The binder covered a surface of a bacterial short subunit dehydrogenase (from Hyphomicrobiales) made up of a helix, the edge of a neighbouring strand and the loops around them. All structures and binding outcomes here came from computation, not measurement.

Target sequence, possibly a single domain of the enzyme: MIKDKVIIITGASSGIGEATAKQLASKGGKVVLGARRIDKLKQISEDIVAAGGQAVYQELDVTNPAHSKAIAALAQESFGRVDAIFLMPASCRHRRFRPLR

Starting minibinder: MTYNLIYRQKIGDKISEKKVTVSSVEDLISLIVDLIEEVLDLDDGILELNLSLIKGEKLKLEGKLSEDYYFEIEAPKEENEEFFEILEEYMEDQ

Co-folded model of the target and the binder:
């Protein structure tokens, strides 16, 4: 039962991240959204709340360990638990090394 | 059109594999959400999911609840070229 479960989603501004968050929220899940684009996170969170769901969000750069700690703390502070973490891969896209000059 | 995926799980020492089909990315997401619900009903652990695109080979979703409960879904690129292209677009975040 997804109802009242707390799910952290990284890369939540991606197409898969957004769609997963909205489905989980529609089933009563409480979603904690992390991505670099906070403007998109705000919009996704507003969409979820407008549909009757629950969401909080925070900027998350997966290369910054302080951001990982902060989003875990946000989940605990907002909803009191963490039941799942969905890692959307910055590592899957892995470093597209651009030549500098 | 339907896309053939491979579902694998390891529960304790028992390993199993089966073919799963989906007809869209939305179907895949629904399958993932259903798996999350099923697994979260079983246990007091934290479910960790990792979605990865293994370049030139496959898309892989791994789920781990404990050392004794693991599952994965994979979409081999060679059998799912169109689906893989659609998945890549859904995974972009820039």
């Amino acid at each position: 039962m997804i109802k009242d479960k707390v799910i952290i989603i990284t890369g939540a501004s991606s197409g898969i991240g957004e769609a997963t968050a909205k489905q989980l929220a529609s089933k009563g899940g409480k979603v904690v959204l992390g991505a670099r684009r906070i403007d998109k996170l705000k919009q996704i969170s507003e969409d979820i709340v407008a549909a009757g769901g629950q969401a909080v969000y925070q900027e998350l750069d997966v290369t910054n360990p302080a951001h990982s700690k902060a989003i875990a703390a946000l989940a605990q502070e907002s909803f009191g638990r963490v039941d799942a973490i969905f890692l959307m891969p910055a590592s899957c896209r892995h470093r597209r090394f651009r030549p500098l000059r | 059109m339907t896309y053939n995926l491979i579902y694998r799980q390891k529960i304790g020492d028992k390993i199993s594999e089966k073919k799963v089909t989906v007809s869209s990315v939305e179907d895949l997401i629904s399958l993932i959400v259903d798996l999350i619900e099923e697994v979260l009903d079983l246990d007091d652990g934290i479910l960790e999911l990792n979605l990865s695109l293994i370049k030139g080979e496959k898309l892989k979703l791994e789920g781990k609840l404990s050392e004794d409960y693991y599952f994965e879904i994979e979409a081999p690129k060679e059998e799912n070229e169109e689906f893989f292209e659609i998945l890549e677009e859904y995974m972009e975040d820039q």

The binder's first helix lay against target A19, T20, Q23, L24 and K27. Its third strand paired with the target backbone at D83, I85 and L87, while its second helix and tail reached target S13, G15, I16 and R37. Each mutant was built on the running best and compared with it. Mutations always refer to the binder.

## Mutant 1: Q94D

For the Q94D variant, the predicted strength of binding persisted. The binder's last residue traded a backbone hydrogen bond to target R37 for a salt bridge with it. Charge pairing may have gained little at a chain end, where water competes for both partners. The starting design remained the running best.

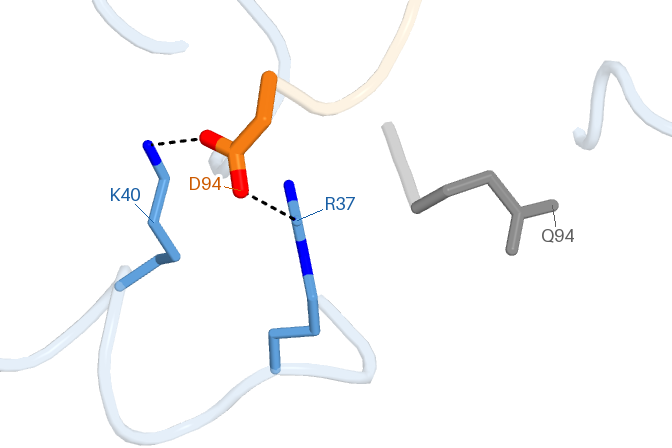
Q94D near target R37 and K40, with the old side chain in gray, the new one in orange and target residues in blue. In every panel, a dashed line is a polar contact in that particular model; the description keeps to bonds found in a majority of the models.

## Mutant 2: L87K

The L87K variant was predicted to bind about equally well and was not kept. Binder L87, in the second helix, had only grazed target I16. Lysine made no lasting contact, and binder M91 also came off I16, apparently at little cost.

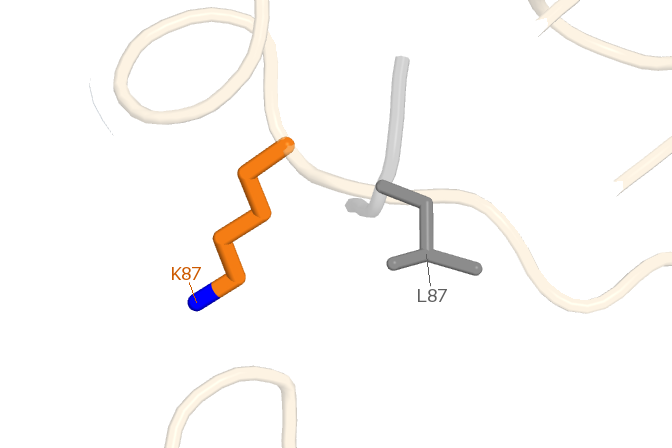
L87K, with no target residue close enough to be drawn.

## Mutant 3: L40Q/L87Y

When the binder underwent L40Q/L87Y, its complex was predicted to form less readily, so the pair was dropped. In the first helix, Q40 still rested on target K5 but replaced packing on D83 with a hydrogen bond to its backbone. Y87 packed on target I16. The binder shifted, gaining contacts with target I16 and L24 while its D93 lost a hydrogen bond to target S13. Either the polar glutamine or the bulky tyrosine could have been responsible.

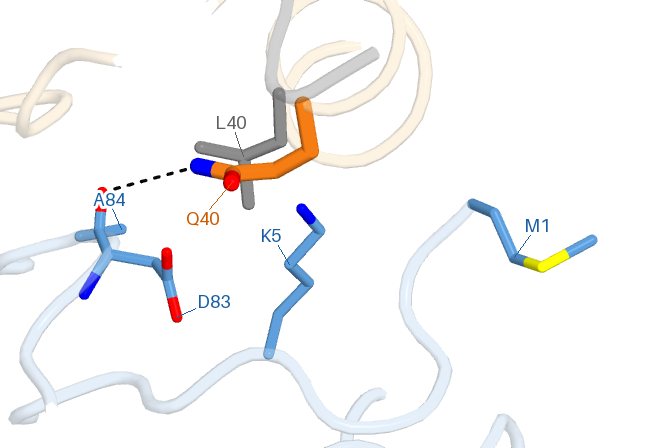
L40Q with target M1, K5, D83 and A84.

## Mutant 4: D41K

For the D41K variant, the computed strength of binding grew, making it the running best. Binder D41, in the first helix, had hydrogen-bonded to the backbone of target M1, which lysine hardly reached. The gains lay nearby: binder D43 formed salt bridges with target K5 and R81, and binder I36 packed on target L24. Removing a neighbouring negative charge may have let D43 settle against the basic pair.

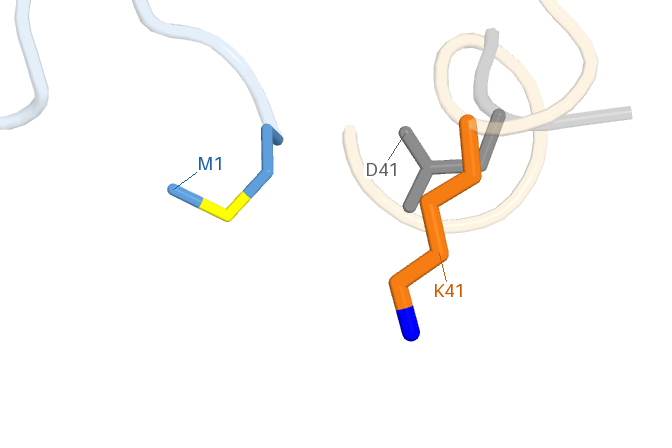
D41K beside target M1.

## Mutant 5: P76E

The P76E variant bound the target better in the model and joined D41K in the running best. Neither proline nor glutamate at this position in the fifth strand kept contact with the target, so the contacts did not explain the gain. Proline lacks a backbone NH and often fits strands poorly, so an effect on the binder's own fold was possible.

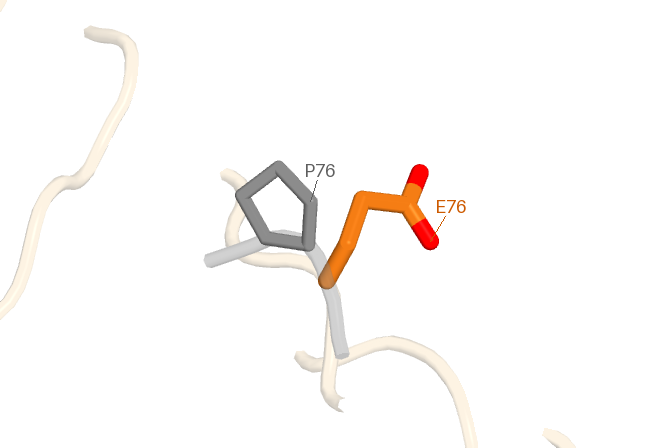
P76E, with no target residue within drawing range.

## Mutant 6: E26D/N50S

With E26D/N50S, the complex was expected to form as readily as before, and neither mutation was retained. In the first helix, both acids merely brushed target Q23. In the third strand, asparagine had skimmed target L87, and serine skimmed F86 as well. Both side chains seemed peripheral.

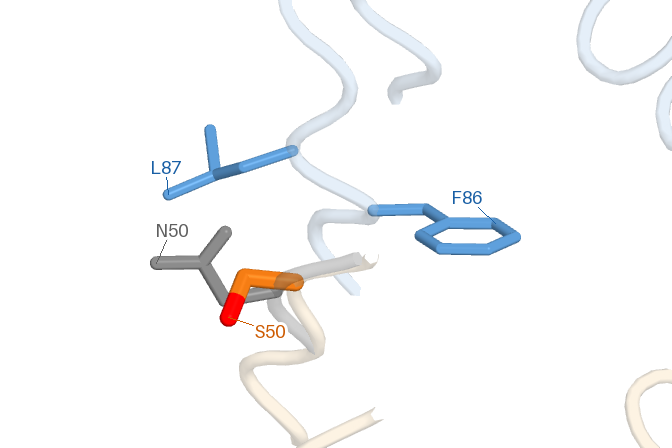
N50S beside target F86 and L87.

## Mutant 7: D93E

For the D93E variant, modelled binding strength held steady, leaving the running best unchanged. Aspartate in the binder's tail had hydrogen-bonded to target S13 and rested on R37. The longer glutamate kept the charge but only packed on S13, suggesting that the original hydrogen bond was dispensable.

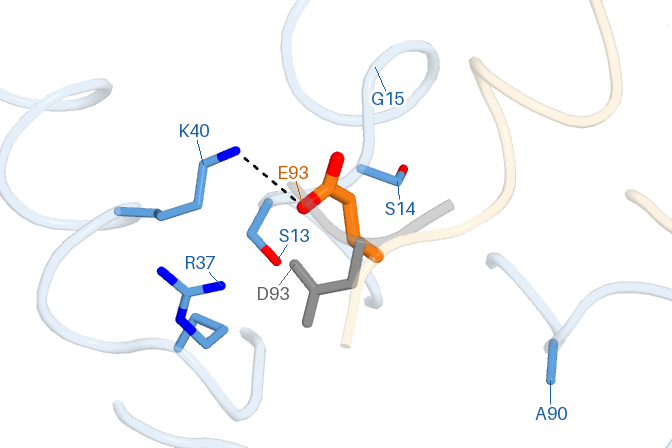
D93E among target S13, S14, G15, R37 and K40.

## Mutant 8: G45V

The G45V variant bound about equally well, by prediction, and was set aside. Both residues in this loop scarcely met target D83. Binder L40 gained a backbone hydrogen bond to target K5, and binder D43 no longer sat close to the like charge of target D83. Binder L40 and I46, however, lost packing on target A84 and V82, respectively. These changes may have cancelled.

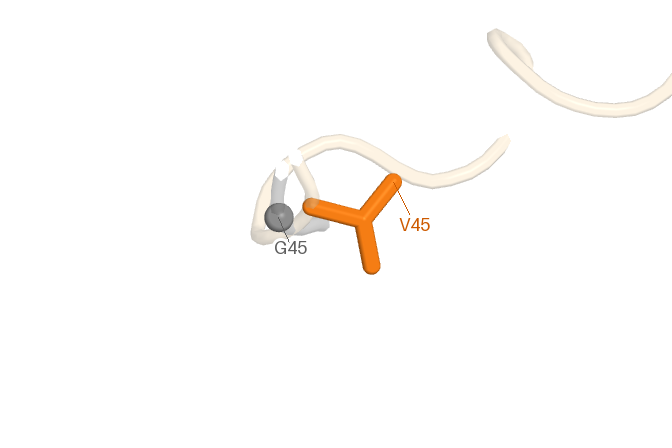
G45V, shown without target residues because none lay near enough.

## Mutant 9: M91I

After M91I, the complex was predicted to form just as readily, and methionine stayed. At the end of the second helix, methionine had packed on target I16. Branched isoleucine added target P89 and S91, and binder L51 also reached P89, yet the wider contact brought no clear benefit.

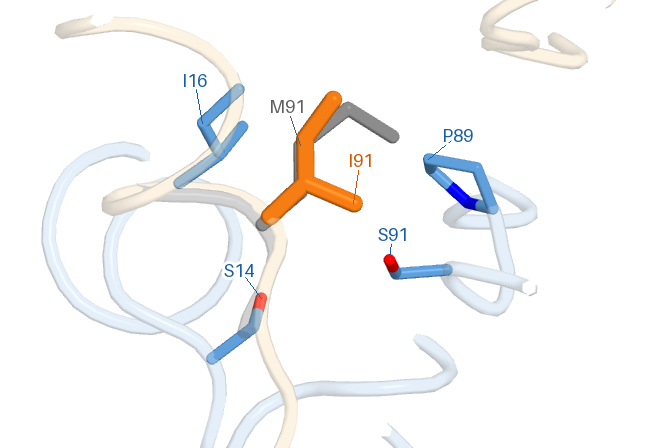
M91I with target S14, I16, P89 and S91.

## Mutant 10: L49Y

For the L49Y variant, the predicted strength of binding shrank sharply, and the mutation was rejected. Tyrosine in the third strand preserved leucine's backbone hydrogen bonds to target I85 and L87 and its packing on F86. Farther away, binder D43 lost both salt bridges, and binder L40 left target A84. A large ring with a polar tip may have fitted poorly against F86, disturbing the neighbouring interface even though the strands stayed paired.

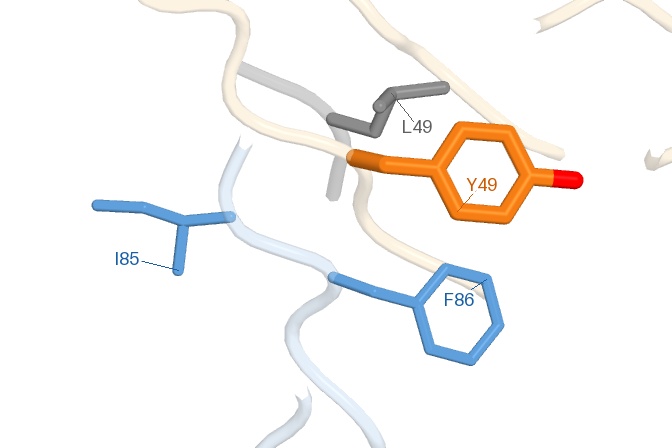
L49Y against target I85 and F86.

## Mutant 11: V33H/L47H

The V33H/L47H variant was computed to bind worse and was discarded. In the first helix, V33 had packed on target Q23, L24 and K27, whereas histidine lay on A19, T20 and Q23 and hydrogen-bonded to T20. H47 maintained the strand pairing but lost leucine's packing on target A84.

The binder moved and made some new contacts, but its I29 left target A19 and T20, and its S30 lost a hydrogen bond to target Q23. Polar rings probably suited these packing sites less than aliphatic side chains did, although the two effects could not be separated.

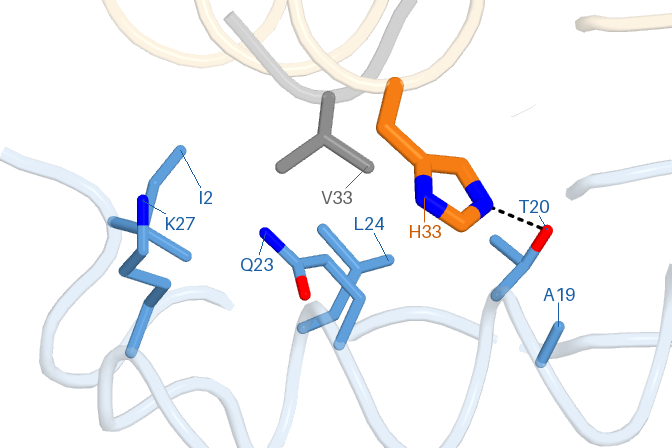
V33H with target A19, T20, Q23, L24 and K27.

## Mutant 12: I46K

With I46K, the modelled complex formed as readily, and the running best stood. Isoleucine in the third strand had packed on target V82, A84 and I85, while lysine only grazed V82 and D83. This hydrophobic contact thus appeared expendable, perhaps because a lysine at the strand's end could turn toward water.

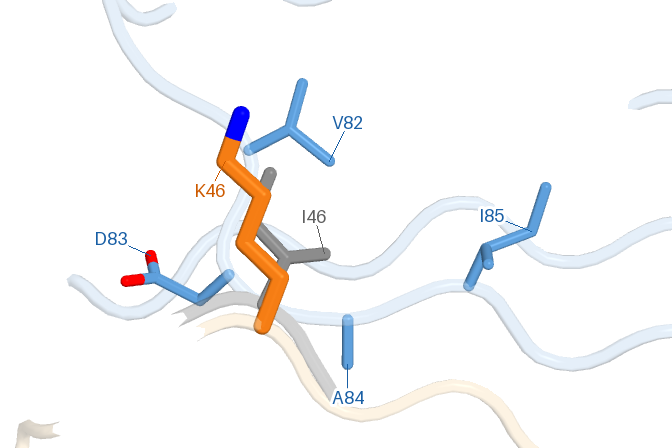
I46K alongside target V82, D83, A84 and I85.

## Mutant 13: I29T

For the I29T variant, the expected strength of binding persisted, and the mutation was not adopted. Threonine, smaller but also branched, kept the first helix on target A19 and T20 while losing I16. Binder V25 took up contact with I16, possibly compensating. Binder I46 and L61 also lost packing on target A84 and F86, respectively.

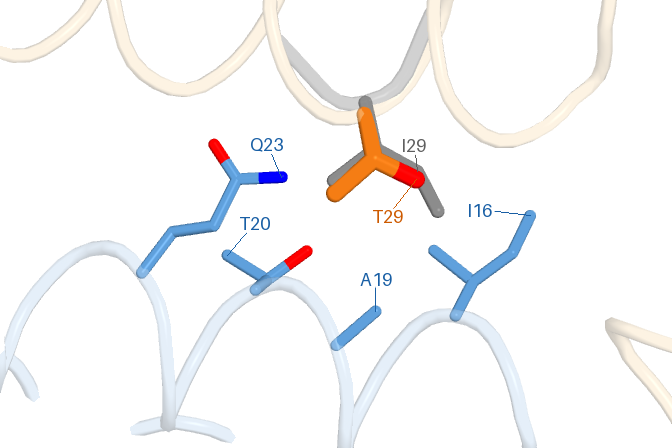
I29T facing target I16, A19, T20 and Q23.

## Mutant 14: L40I/E92L

The L40I/E92L variant was predicted to bind about equally and was not carried forward. I40 stayed on target K5 and D83 but lost A84. In the tail, E92 had lightly touched target S14, G15 and S91, whereas leucine packed on target R93. A small loss and a small gain may have balanced, or neither mattered much.

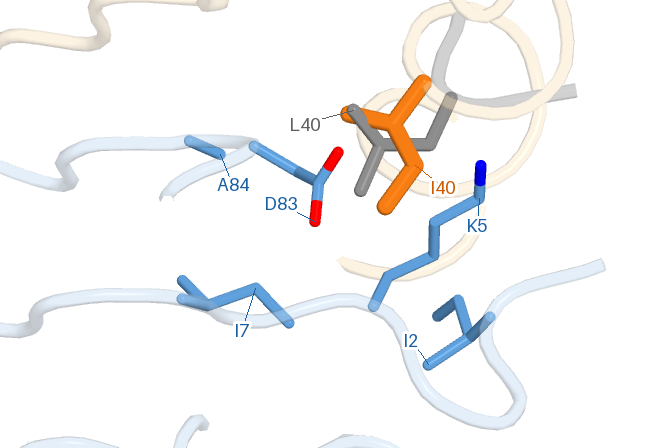
L40I among target I2, K5, I7, D83 and A84.

## Mutant 15: E48Y/L87I

When the binder underwent E48Y/L87I, its complex was computed to form as readily, so both positions reverted. Y48 in the third strand and I87 in the second helix turned glancing contacts into packing on target I85 and I16, respectively. Binder I29 meanwhile exchanged target I16 for Q23, so some packing was redistributed instead of added.

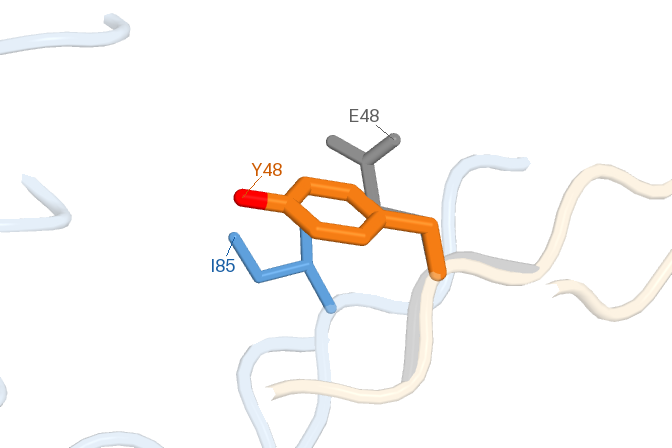
E48Y beside target I85.

## Mutant 16: M91F

For the M91F variant, predicted binding strength stayed level, and methionine was again retained. Phenylalanine kept target I16 and added P89, while binder I29 lost I16. Together with M91I, this suggested that the site accepted hydrophobic side chains of quite different shapes.

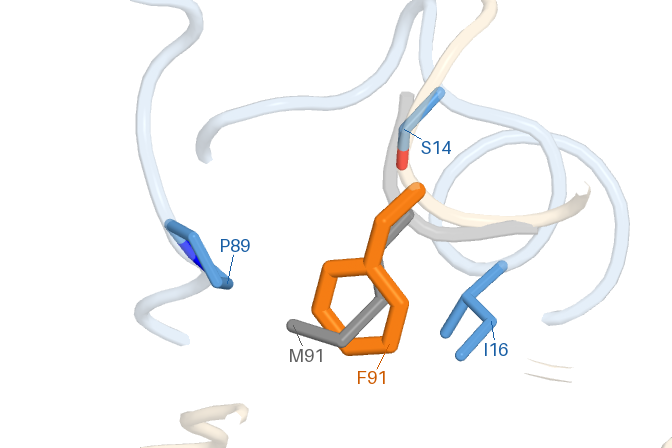
M91F with target S14, I16 and P89.

## Mutant 17: E88L

The E88L variant bound about equally well in the model and was passed over. Neither side chain at this second-helix position stayed in contact with the target, so leucine presumably had no target surface to bury. Binder I46 lost its packing on target A84 without evident cost.

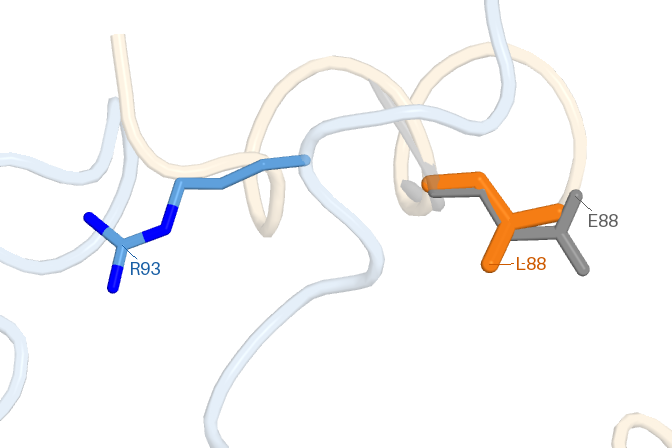
E88L near target R93.

## Mutant 18: V22I/N50S

With V22I/N50S, the complex was expected to form no more or less readily, and the running best held. Position 22, in the second strand, made no lasting target contact with either residue. S50 again skimmed target F86 and L87. Binder S30 lost its hydrogen bond to target Q23, which therefore seemed inessential.

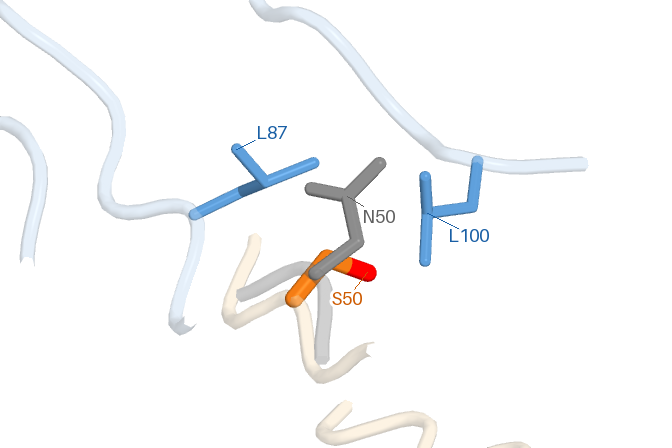
N50S near target L87 and L100.

## Mutant 19: Y90W/D93E

For the Y90W/D93E variant, the predicted strength of binding grew, and both mutations were kept. In the second helix, tryptophan retained tyrosine's packing on target G15 and I16 and its backbone hydrogen bonds to them. E93 gave up aspartate's contact with target R37 but hydrogen-bonded to and packed on S13. It also engaged target R36 through a salt bridge and a hydrogen bond to that residue's backbone. Binder V25 gained packing on target I16.

Because D93E alone had made no clear difference, the gain probably came from tryptophan or from the combination. The broader ring may have covered the glycine better and helped position the tail.

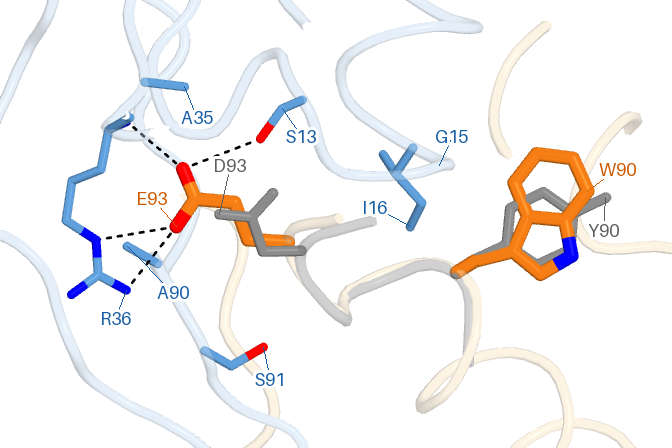
Y90W and D93E with target S13, G15, I16, A35 and R36.

## What the predictions favored

The best design overall carried D41K/P76E/Y90W/D93E. It was predicted to bind far better than the starting design, with a confidently modelled interface.

Final sequence: MTYNLIYRQKIGDKISEKKVTVSSVEDLISLIVDLIEEVLKLDDGILELNLSLIKGEKLKLEGKLSEDYYFEIEAEKEENEEFFEILEEWMEEQ

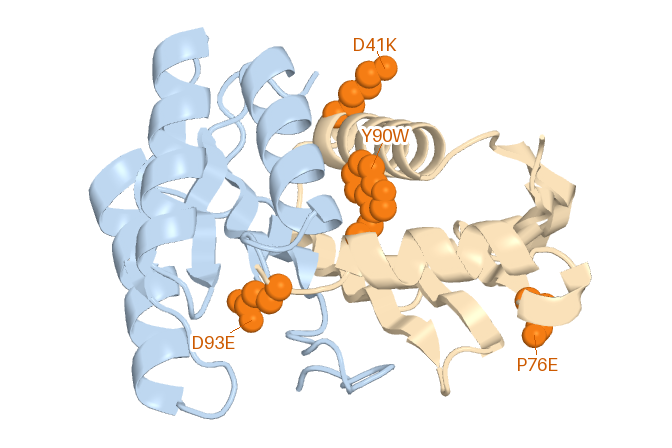
The final complex, with the target in pale blue, the binder in pale orange and side chains that differ from the start as orange spheres.

The predictions favored a hydrophobic centre built around strand pairing. Binder L47, L49 and L51 hydrogen-bonded to the backbone of target D83, I85 and L87, while binder I32, L49, L51 and L61 gathered around target F86. Aliphatic residues at binder positions 33, 36 and 40 completed the packing from the first helix.

Around that centre, the models favored tryptophan at binder position 90 over target G15 and I16, together with E93 reaching target S13 and R36. Acidic binder residues met the basic rim: E37 paired with target K27, and D43 with target K5 and R81. Lysine was preferred to aspartate at binder position 41, and glutamate to proline at 76, away from the interface.

Extra hydrophobic contact at binder positions 48, 87 and 91 offered no clear predicted gain. The changes to avoid, according to the models, were the pairs V33H/L47H and L40Q/L87Y, which brought polar groups into packing sites, and above all tyrosine in place of binder L49 against target F86.